# Fitting a minibinder to an integron gene cassette protein

A surface built from β-strands poses a mixed chemical problem. Its aromatic and aliphatic side chains offer surfaces to cover, while its polar groups need new hydrogen-bond partners once water is displaced. Here that surface belongs to a bacterial integron gene cassette protein, and the binder is a helical, 91-residue miniprotein. All structures and binding outcomes below are predicted, not measured.

Target: MITKIKAPVSVISVYDHKKRVFRPSAVIWEGRRYKIVKLGYHHAFRTGKTFFHVFSAASETVYFKLVLNTDNLSWEVEEISDGQAD

Starting binder: QSEKKEIIINLINQEVFILMHYAEEGELTDEIIKRKGKVLVKKLTAAGVENIDEKKVIKAFERLADFIRNDPDDDDALEKLSEELEKAIEQ

Predicted starting complex, target first:
Amino acid sequence: MITKIKAPVSVISVYDHKKRVFRPSAVIWEGRRYKIVKLGYHHAFRTGKTFFHVFSAASETVYFKLVLNTDNLSWEVEEISDGQAD
Amino acid sequence: QSEKKEIIINLINQEVFILMHYAEEGELTDEIIKRKGKVLVKKLTAAGVENIDEKKVIKAFERLADFIRNDPDDDDALEKLSEELEKAIEQ
């Protein structure tokens, strides 16, 4: 069960300065906080001078496809899954 | 407040990541740095951070970006410059 959307979302992230690792740690979606317990695929792409970063992130109950727009520091969710098979 | 501090730290973490990636791609120009500094101030204001000294914040941001662009291998300096940006925002 996968819902394809394009909606603003709040993402809490951490940056480990020594390991140089950035990761989403929580997603706030529709008033609920989802702790991220597993990260999947990450990639970047660009449009003009703007890079976008895509993160696949899973809480215990929900998967998110998150996109960071580096020009406006905003996050959008593109896919939501309830963690069951497609 | 602790909520605003979390927001500030979150945005700084994102900025460090973003600046590192732009530098790796050879795209962290003076124009990009200036634009991103202005966007950071706009995001902080929208998030409810009050009494921002824009000049101080932009200067601290540009020092961080310049460090990242030139020689980001010193992890202690990276952390120190990130803390200086946080302090400039919170003053």

Each mutant is compared with the baseline, the best design so far. Residues belong to the binder unless identified as the target's.

## 1. Met20 and Leu78

Asparagine in place of Met20, with isoleucine in place of Leu78, is predicted to weaken binding. On helix 4, Leu78 rests against target His17, which isoleucine only grazes. Position 20, on helix 1, makes little contact either way. Looser packing may matter, but neither edit is isolated.

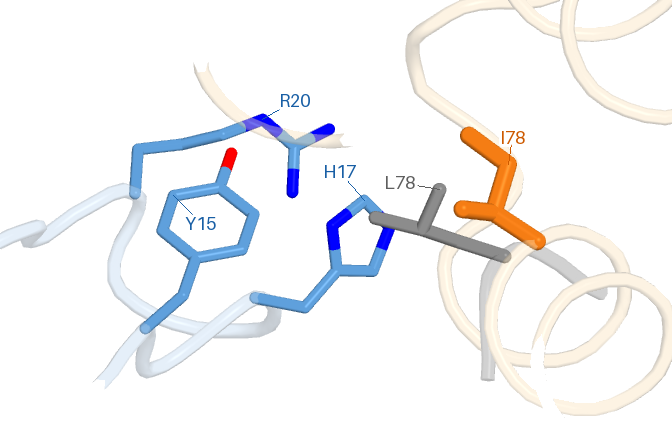
Isoleucine in place of Leu78 near target Tyr15, His17 and Arg20, with the old side chain gray, the new orange and target residues blue. The close-ups each come from a single predicted structure, whose polar contacts are dashed; a bond that most other predictions lack is treated as absent in the text.

## 2. Asn10 and Glu25

Methionine in place of Asn10 and aspartate in place of Glu25 make a far poorer predicted binder, with no reliable placement. On helix 1, Asn10 hydrogen-bonds to target Val11 and Ser13, while Glu25 meets target Phe51. Methionine cannot reproduce the amide's bonds, although either edit could be responsible.

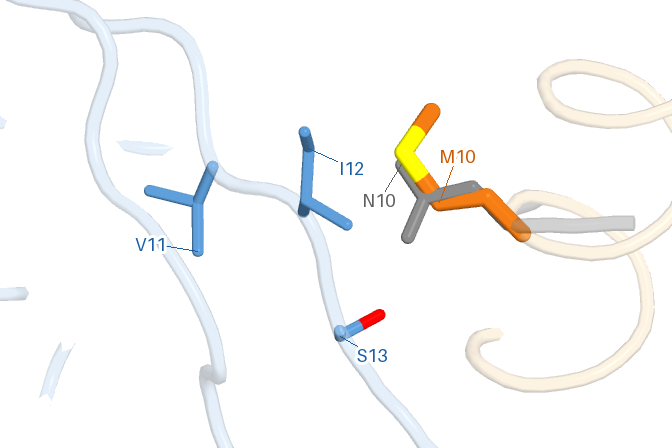
Methionine in place of Asn10, beside target Val11, Ile12 and Ser13.

## 3. Phe17

Leucine in place of Phe17 is expected to reduce affinity sharply. The helix 1 ring contacts target Tyr15, Phe22, His53, Phe55 and Leu68; of these, leucine keeps Phe22 and His53. In this baseline, it probably underfills the aromatic patch.

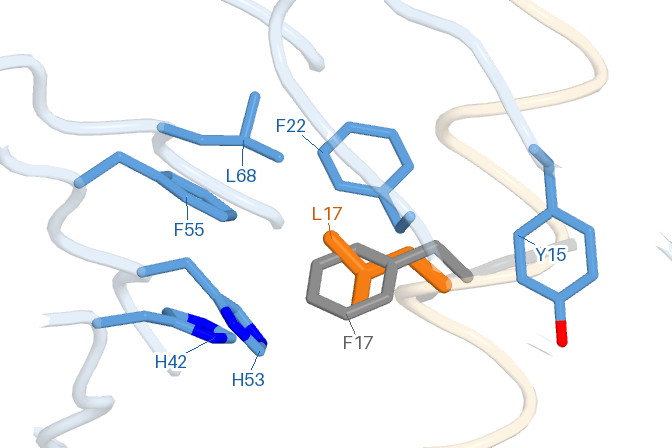
Leucine in place of Phe17, among target Tyr15, Phe22, His53 and Phe55.

## 4. Ile18

Asparagine in place of Ile18 is predicted to impair binding severely. This helix 1 position still reaches target Thr70 but loses target Leu68, and Asn13 loses target Val14. An amide likely suits the greasy leucine poorly.

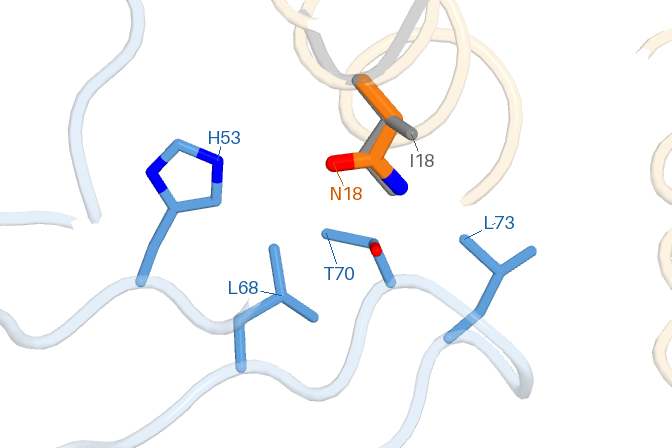
Asparagine in place of Ile18, near target Leu68 and Thr70.

## 5. Asn13

With aspartate in place of Asn13, predicted binding holds steady. The helix 1 residue stays against target Val14 and Tyr15 and adds a hydrogen bond to the latter's backbone. Desolvating the charge may cancel that gain, and Asn13 stays.

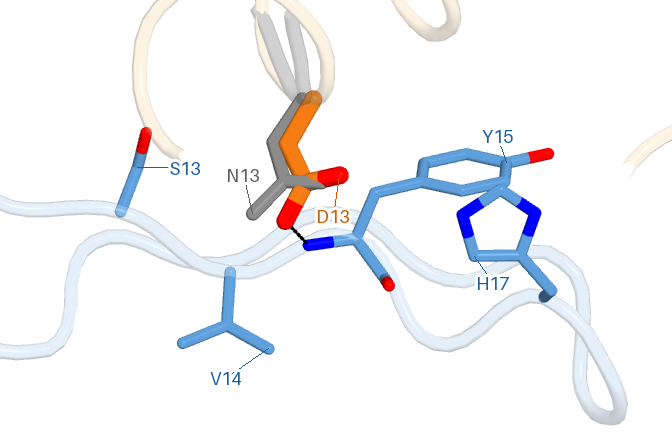
Aspartate in place of Asn13, beside target Val14 and Tyr15.

## 6. Glu25 and Leu78

Asparagine in place of Glu25, plus valine in place of Leu78, is predicted to weaken binding greatly. They keep their respective partners, target Phe51 and His17, so direct contacts offer no explanation. Among shifts elsewhere, Asn13 loses target Val14 and Phe17 loses target Phe55.

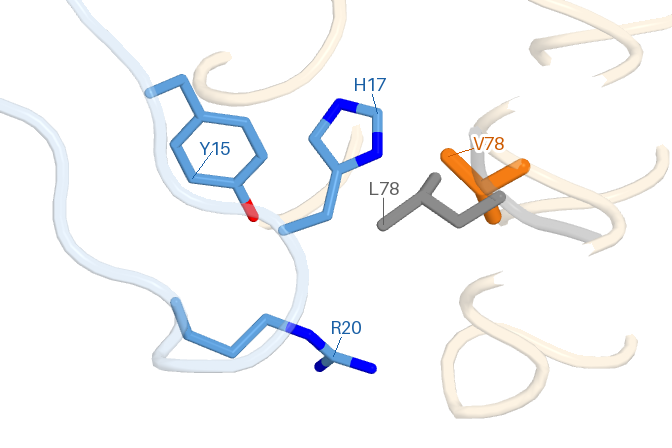
Valine in place of Leu78, near target Tyr15 and His17.

## 7. Asn10 and Phe17

Serine in place of Asn10 and leucine in place of Phe17 make a better predicted binder. Ser10 keeps the hydrogen bonds to the target backbone at Val11 and Ser13 and, along with Glu6, gains contact with target Ile12. Leu17 touches target Phe22, His53 and Phe55.

Only serine separates this mutant from mutant 3, so it rescues the leucine design, perhaps by letting the helix settle closer. Both edits enter the baseline.

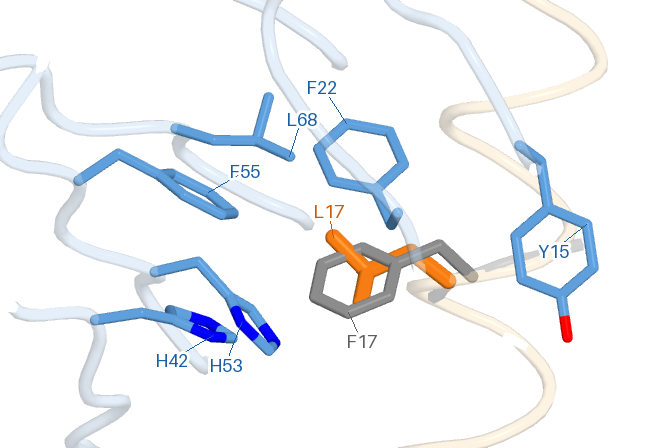
Leucine in place of Phe17, among target Phe22, His53 and Phe55.

## 8. Leu11

Asparagine in place of Leu11 is expected to reduce affinity drastically, leaving the binding geometry uncertain. Leu11 only brushes target Leu73 in this baseline, so its value may lie in supporting helix 1, which asparagine would do poorly.

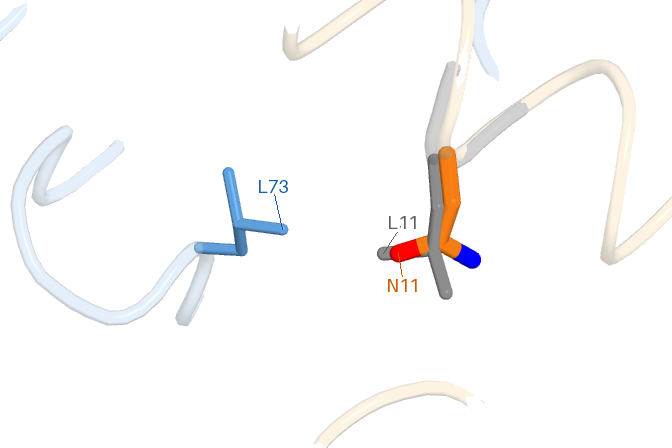
Asparagine in place of Leu11, near target Leu73.

## 9. Ser10 and Gln14

Leucine in place of Ser10, with aspartate in place of Gln14, is predicted to impair binding severely. No dependable complex emerges. Leucine lacks serine's hydroxyl, and aspartate may be too short for Gln14's hydrogen bonds from helix 1 to target Ser13 and Trp75. Either change could explain the result.

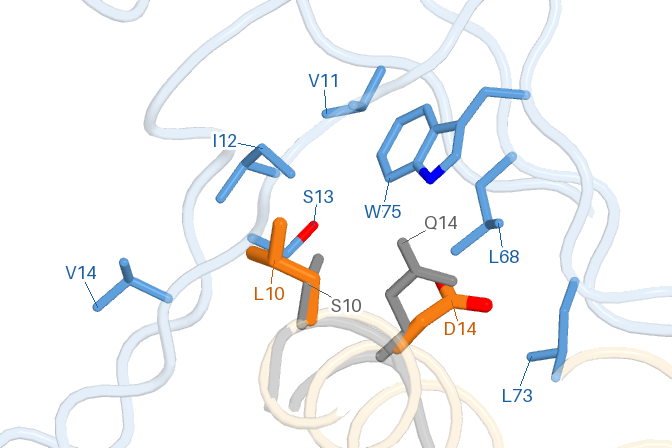
Leucine in place of Ser10 and aspartate in place of Gln14, overlaid on the earlier pose near target Val11, Ser13 and Trp75.

## 10. Leu40

Valine in place of Leu40 gives a much poorer predicted binder. Both residues merely skim target Leu73 from helix 2, but Leu17 loses target Phe55 and Lys43 loses its hydrogen bond to target Ser74. The shorter, branched side chain may disturb the binder's internal packing.

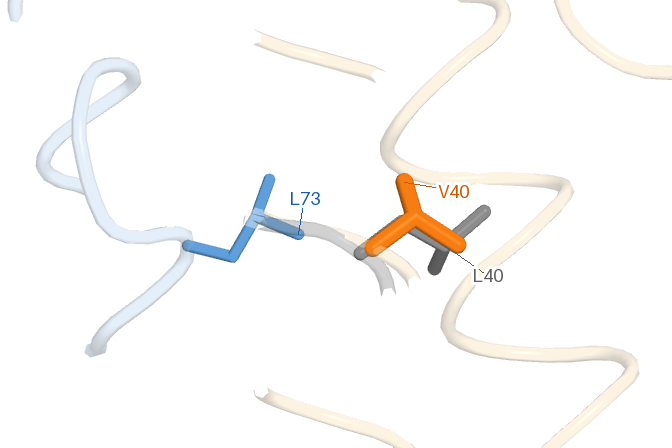
Valine in place of Leu40, near target Leu73.

## 11. Asn13

Serine in place of Asn13 is predicted to strengthen binding. It preserves asparagine's contacts, adds a hydrogen bond to target Ser13 and reaches target Phe22. Binder Ser10 also bonds more extensively with target Ser13, suggesting that small hydroxyl side chains fit this strand closely. The edit joins the baseline.

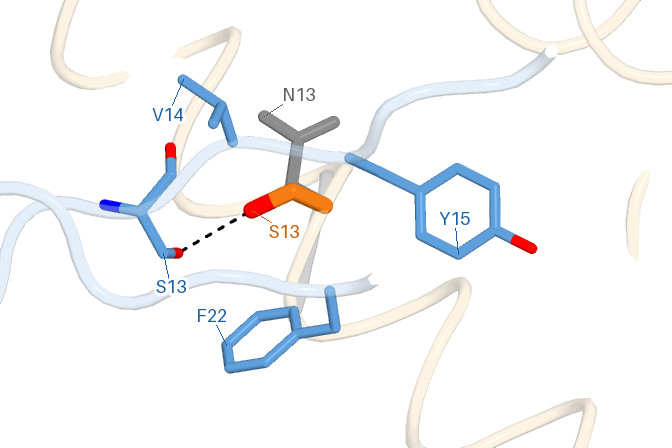
Serine in place of Asn13, beside target Ser13, Val14, Tyr15 and Phe22.

## 12. Tyr22 and Lys36

Arginine in place of Tyr22 and leucine in place of Lys36 are expected to reduce affinity greatly, and the binder cannot be placed reliably. Tyr22, on helix 1, lies against target Phe51 and hydrogen-bonds to target Thr70, whose backbone Lys36 engages from helix 2. The edits remove both an aromatic ring and an amine, so the cause is ambiguous.

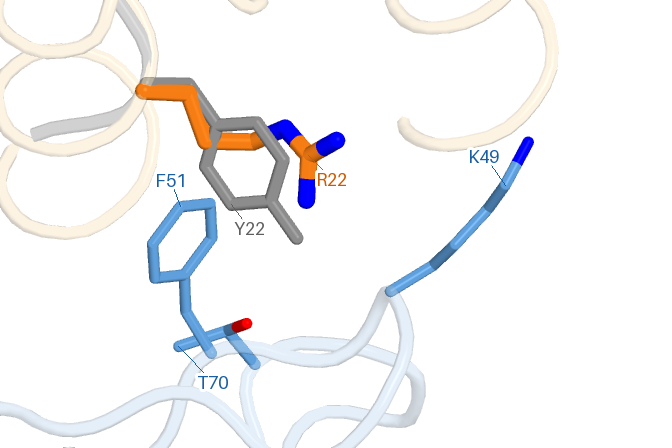
Arginine in place of Tyr22, overlaid on the earlier pose near target Lys49, Phe51 and Thr70.

## 13. Asp73

Alanine in place of Asp73 leaves expected affinity about the same. The loop aspartate hardly contacts target Arg20, while alanine bonds to it through its backbone. The charge appears dispensable, and the baseline stands.

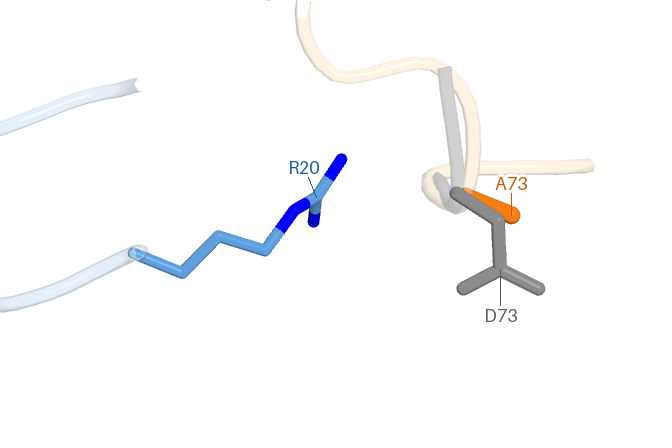
Alanine in place of Asp73, near target Arg20.

## 14. Asp75

Asparagine in place of Asp75 makes a comparable predicted binder and is not kept. On helix 4, a salt bridge to target Arg20 becomes a hydrogen bond, and new bonds reach the target backbone at His17 and Lys18. The exchange seems roughly even.

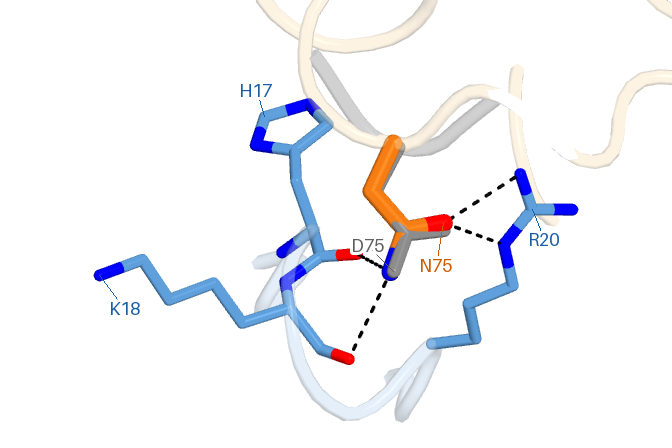
Asparagine in place of Asp75, beside target His17, Lys18 and Arg20.

## 15. Met20 and Arg69

Tyrosine in place of Met20, with lysine in place of Arg69, has little predicted effect on binding. Tyrosine hydrogen-bonds to target Arg20, which methionine only grazes, but competition from water may limit the benefit. Position 69, on helix 3, has no lasting target contact. Neither edit is retained.

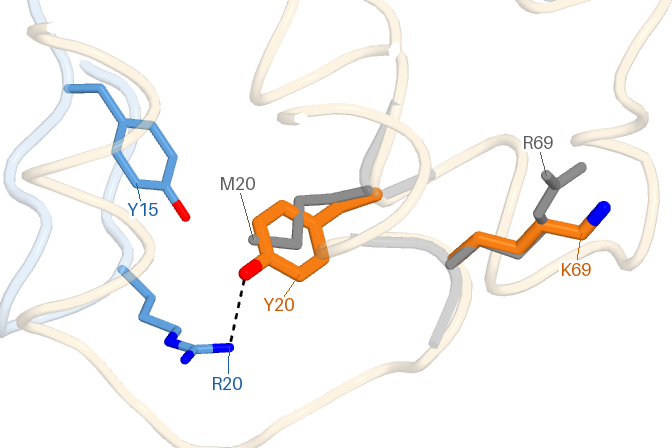
Tyrosine in place of Met20 and lysine in place of Arg69, with target Tyr15 and Arg20.

## 16. Met20 and Lys36

With tyrosine in place of Met20 and leucine in place of Lys36, predicted binding is essentially unchanged, so the baseline stays. Tyr20 settles against target Tyr15, while positions 22 and 36 lose their hydrogen bonds to target Thr70. Tolerance of Leu36 points to Arg22 as mutant 12's problem, unless Tyr20 compensates here.

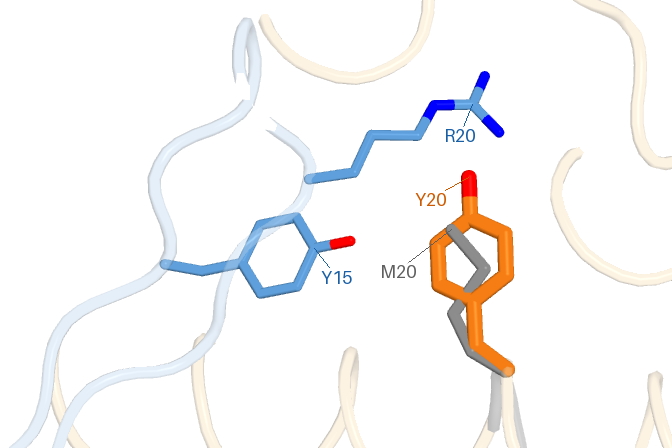
Tyrosine in place of Met20, near target Tyr15 and Arg20.

## 17. Glu15 and Val16

Methionine in place of Glu15 and isoleucine in place of Val16 are expected to leave affinity similar. These helix 1 positions keep their respective partners, target Leu73 and Tyr15, while neighboring contacts reshuffle. Extra hydrophobicity apparently adds little, and neither edit carries forward.

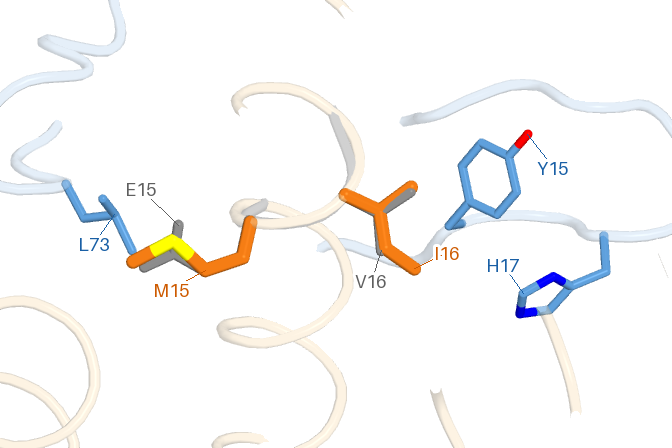
Methionine in place of Glu15 and isoleucine in place of Val16, with target Tyr15 and Leu73.

## 18. Leu17 and Lys36

Arginine in place of Leu17, plus isoleucine in place of Lys36, is predicted to weaken binding drastically, with no trustworthy bound arrangement. Arginine would bring charge to leucine's spot among target Phe22, His53 and Phe55. Isoleucine cannot replace lysine's bond to target Thr70. Buried charge is a plausible cause, but is not isolated.

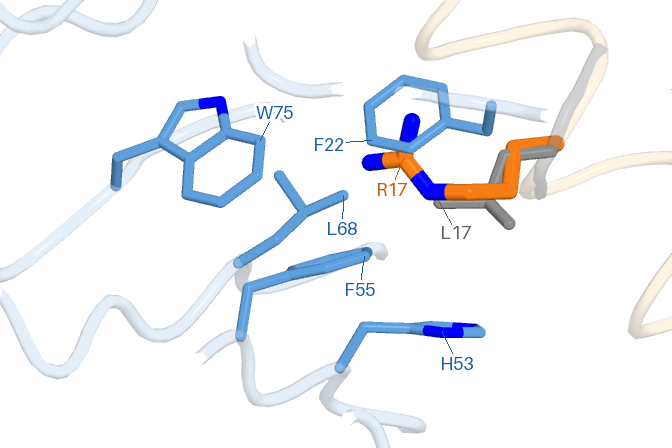
Arginine in place of Leu17, overlaid on the earlier pose among target Phe22, His53 and Phe55.

## What this target wants

The best predicted binder is mutant 11, carrying serine in place of Asn10, serine in place of Asn13 and leucine in place of Phe17. Its interface is modelled with confidence.

Final binder: QSEKKEIIISLISQEVLILMHYAEEGELTDEIIKRKGKVLVKKLTAAGVENIDEKKVIKAFERLADFIRNDPDDDDALEKLSEELEKAIEQ

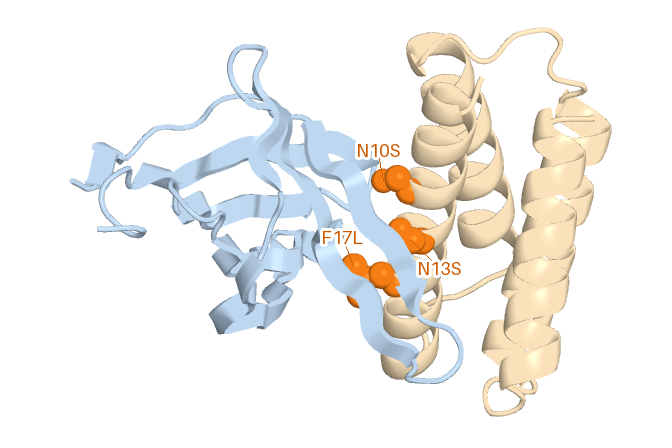
The final complex, with the target pale blue, the binder pale orange and side chains that differ from the start as orange spheres.

The predictions favor an interface carried by helix 1. At positions 10 and 13, they prefer small hydrogen-bonding side chains against the target strand around Ser13, with Gln14 reaching target Trp75. Positions 17 and 18 suit hydrophobic residues facing target Phe22, Phe55 and Leu68, although Leu17 fares well only alongside Ser10. Farther along, the rings of His21 and Tyr22 cover target Phe51.

The predictions also favor keeping Leu11 and Leu40, probably as structural supports. They argue against asparagine at 18 and, less certainly because the edits are paired, against bulky nonpolar residues at 10, arginine at 17 or 22, and shortening or reshaping Gln14, Glu25 or Leu78. New hydrogen bonds around target Arg20 bring no clear gain in predicted affinity.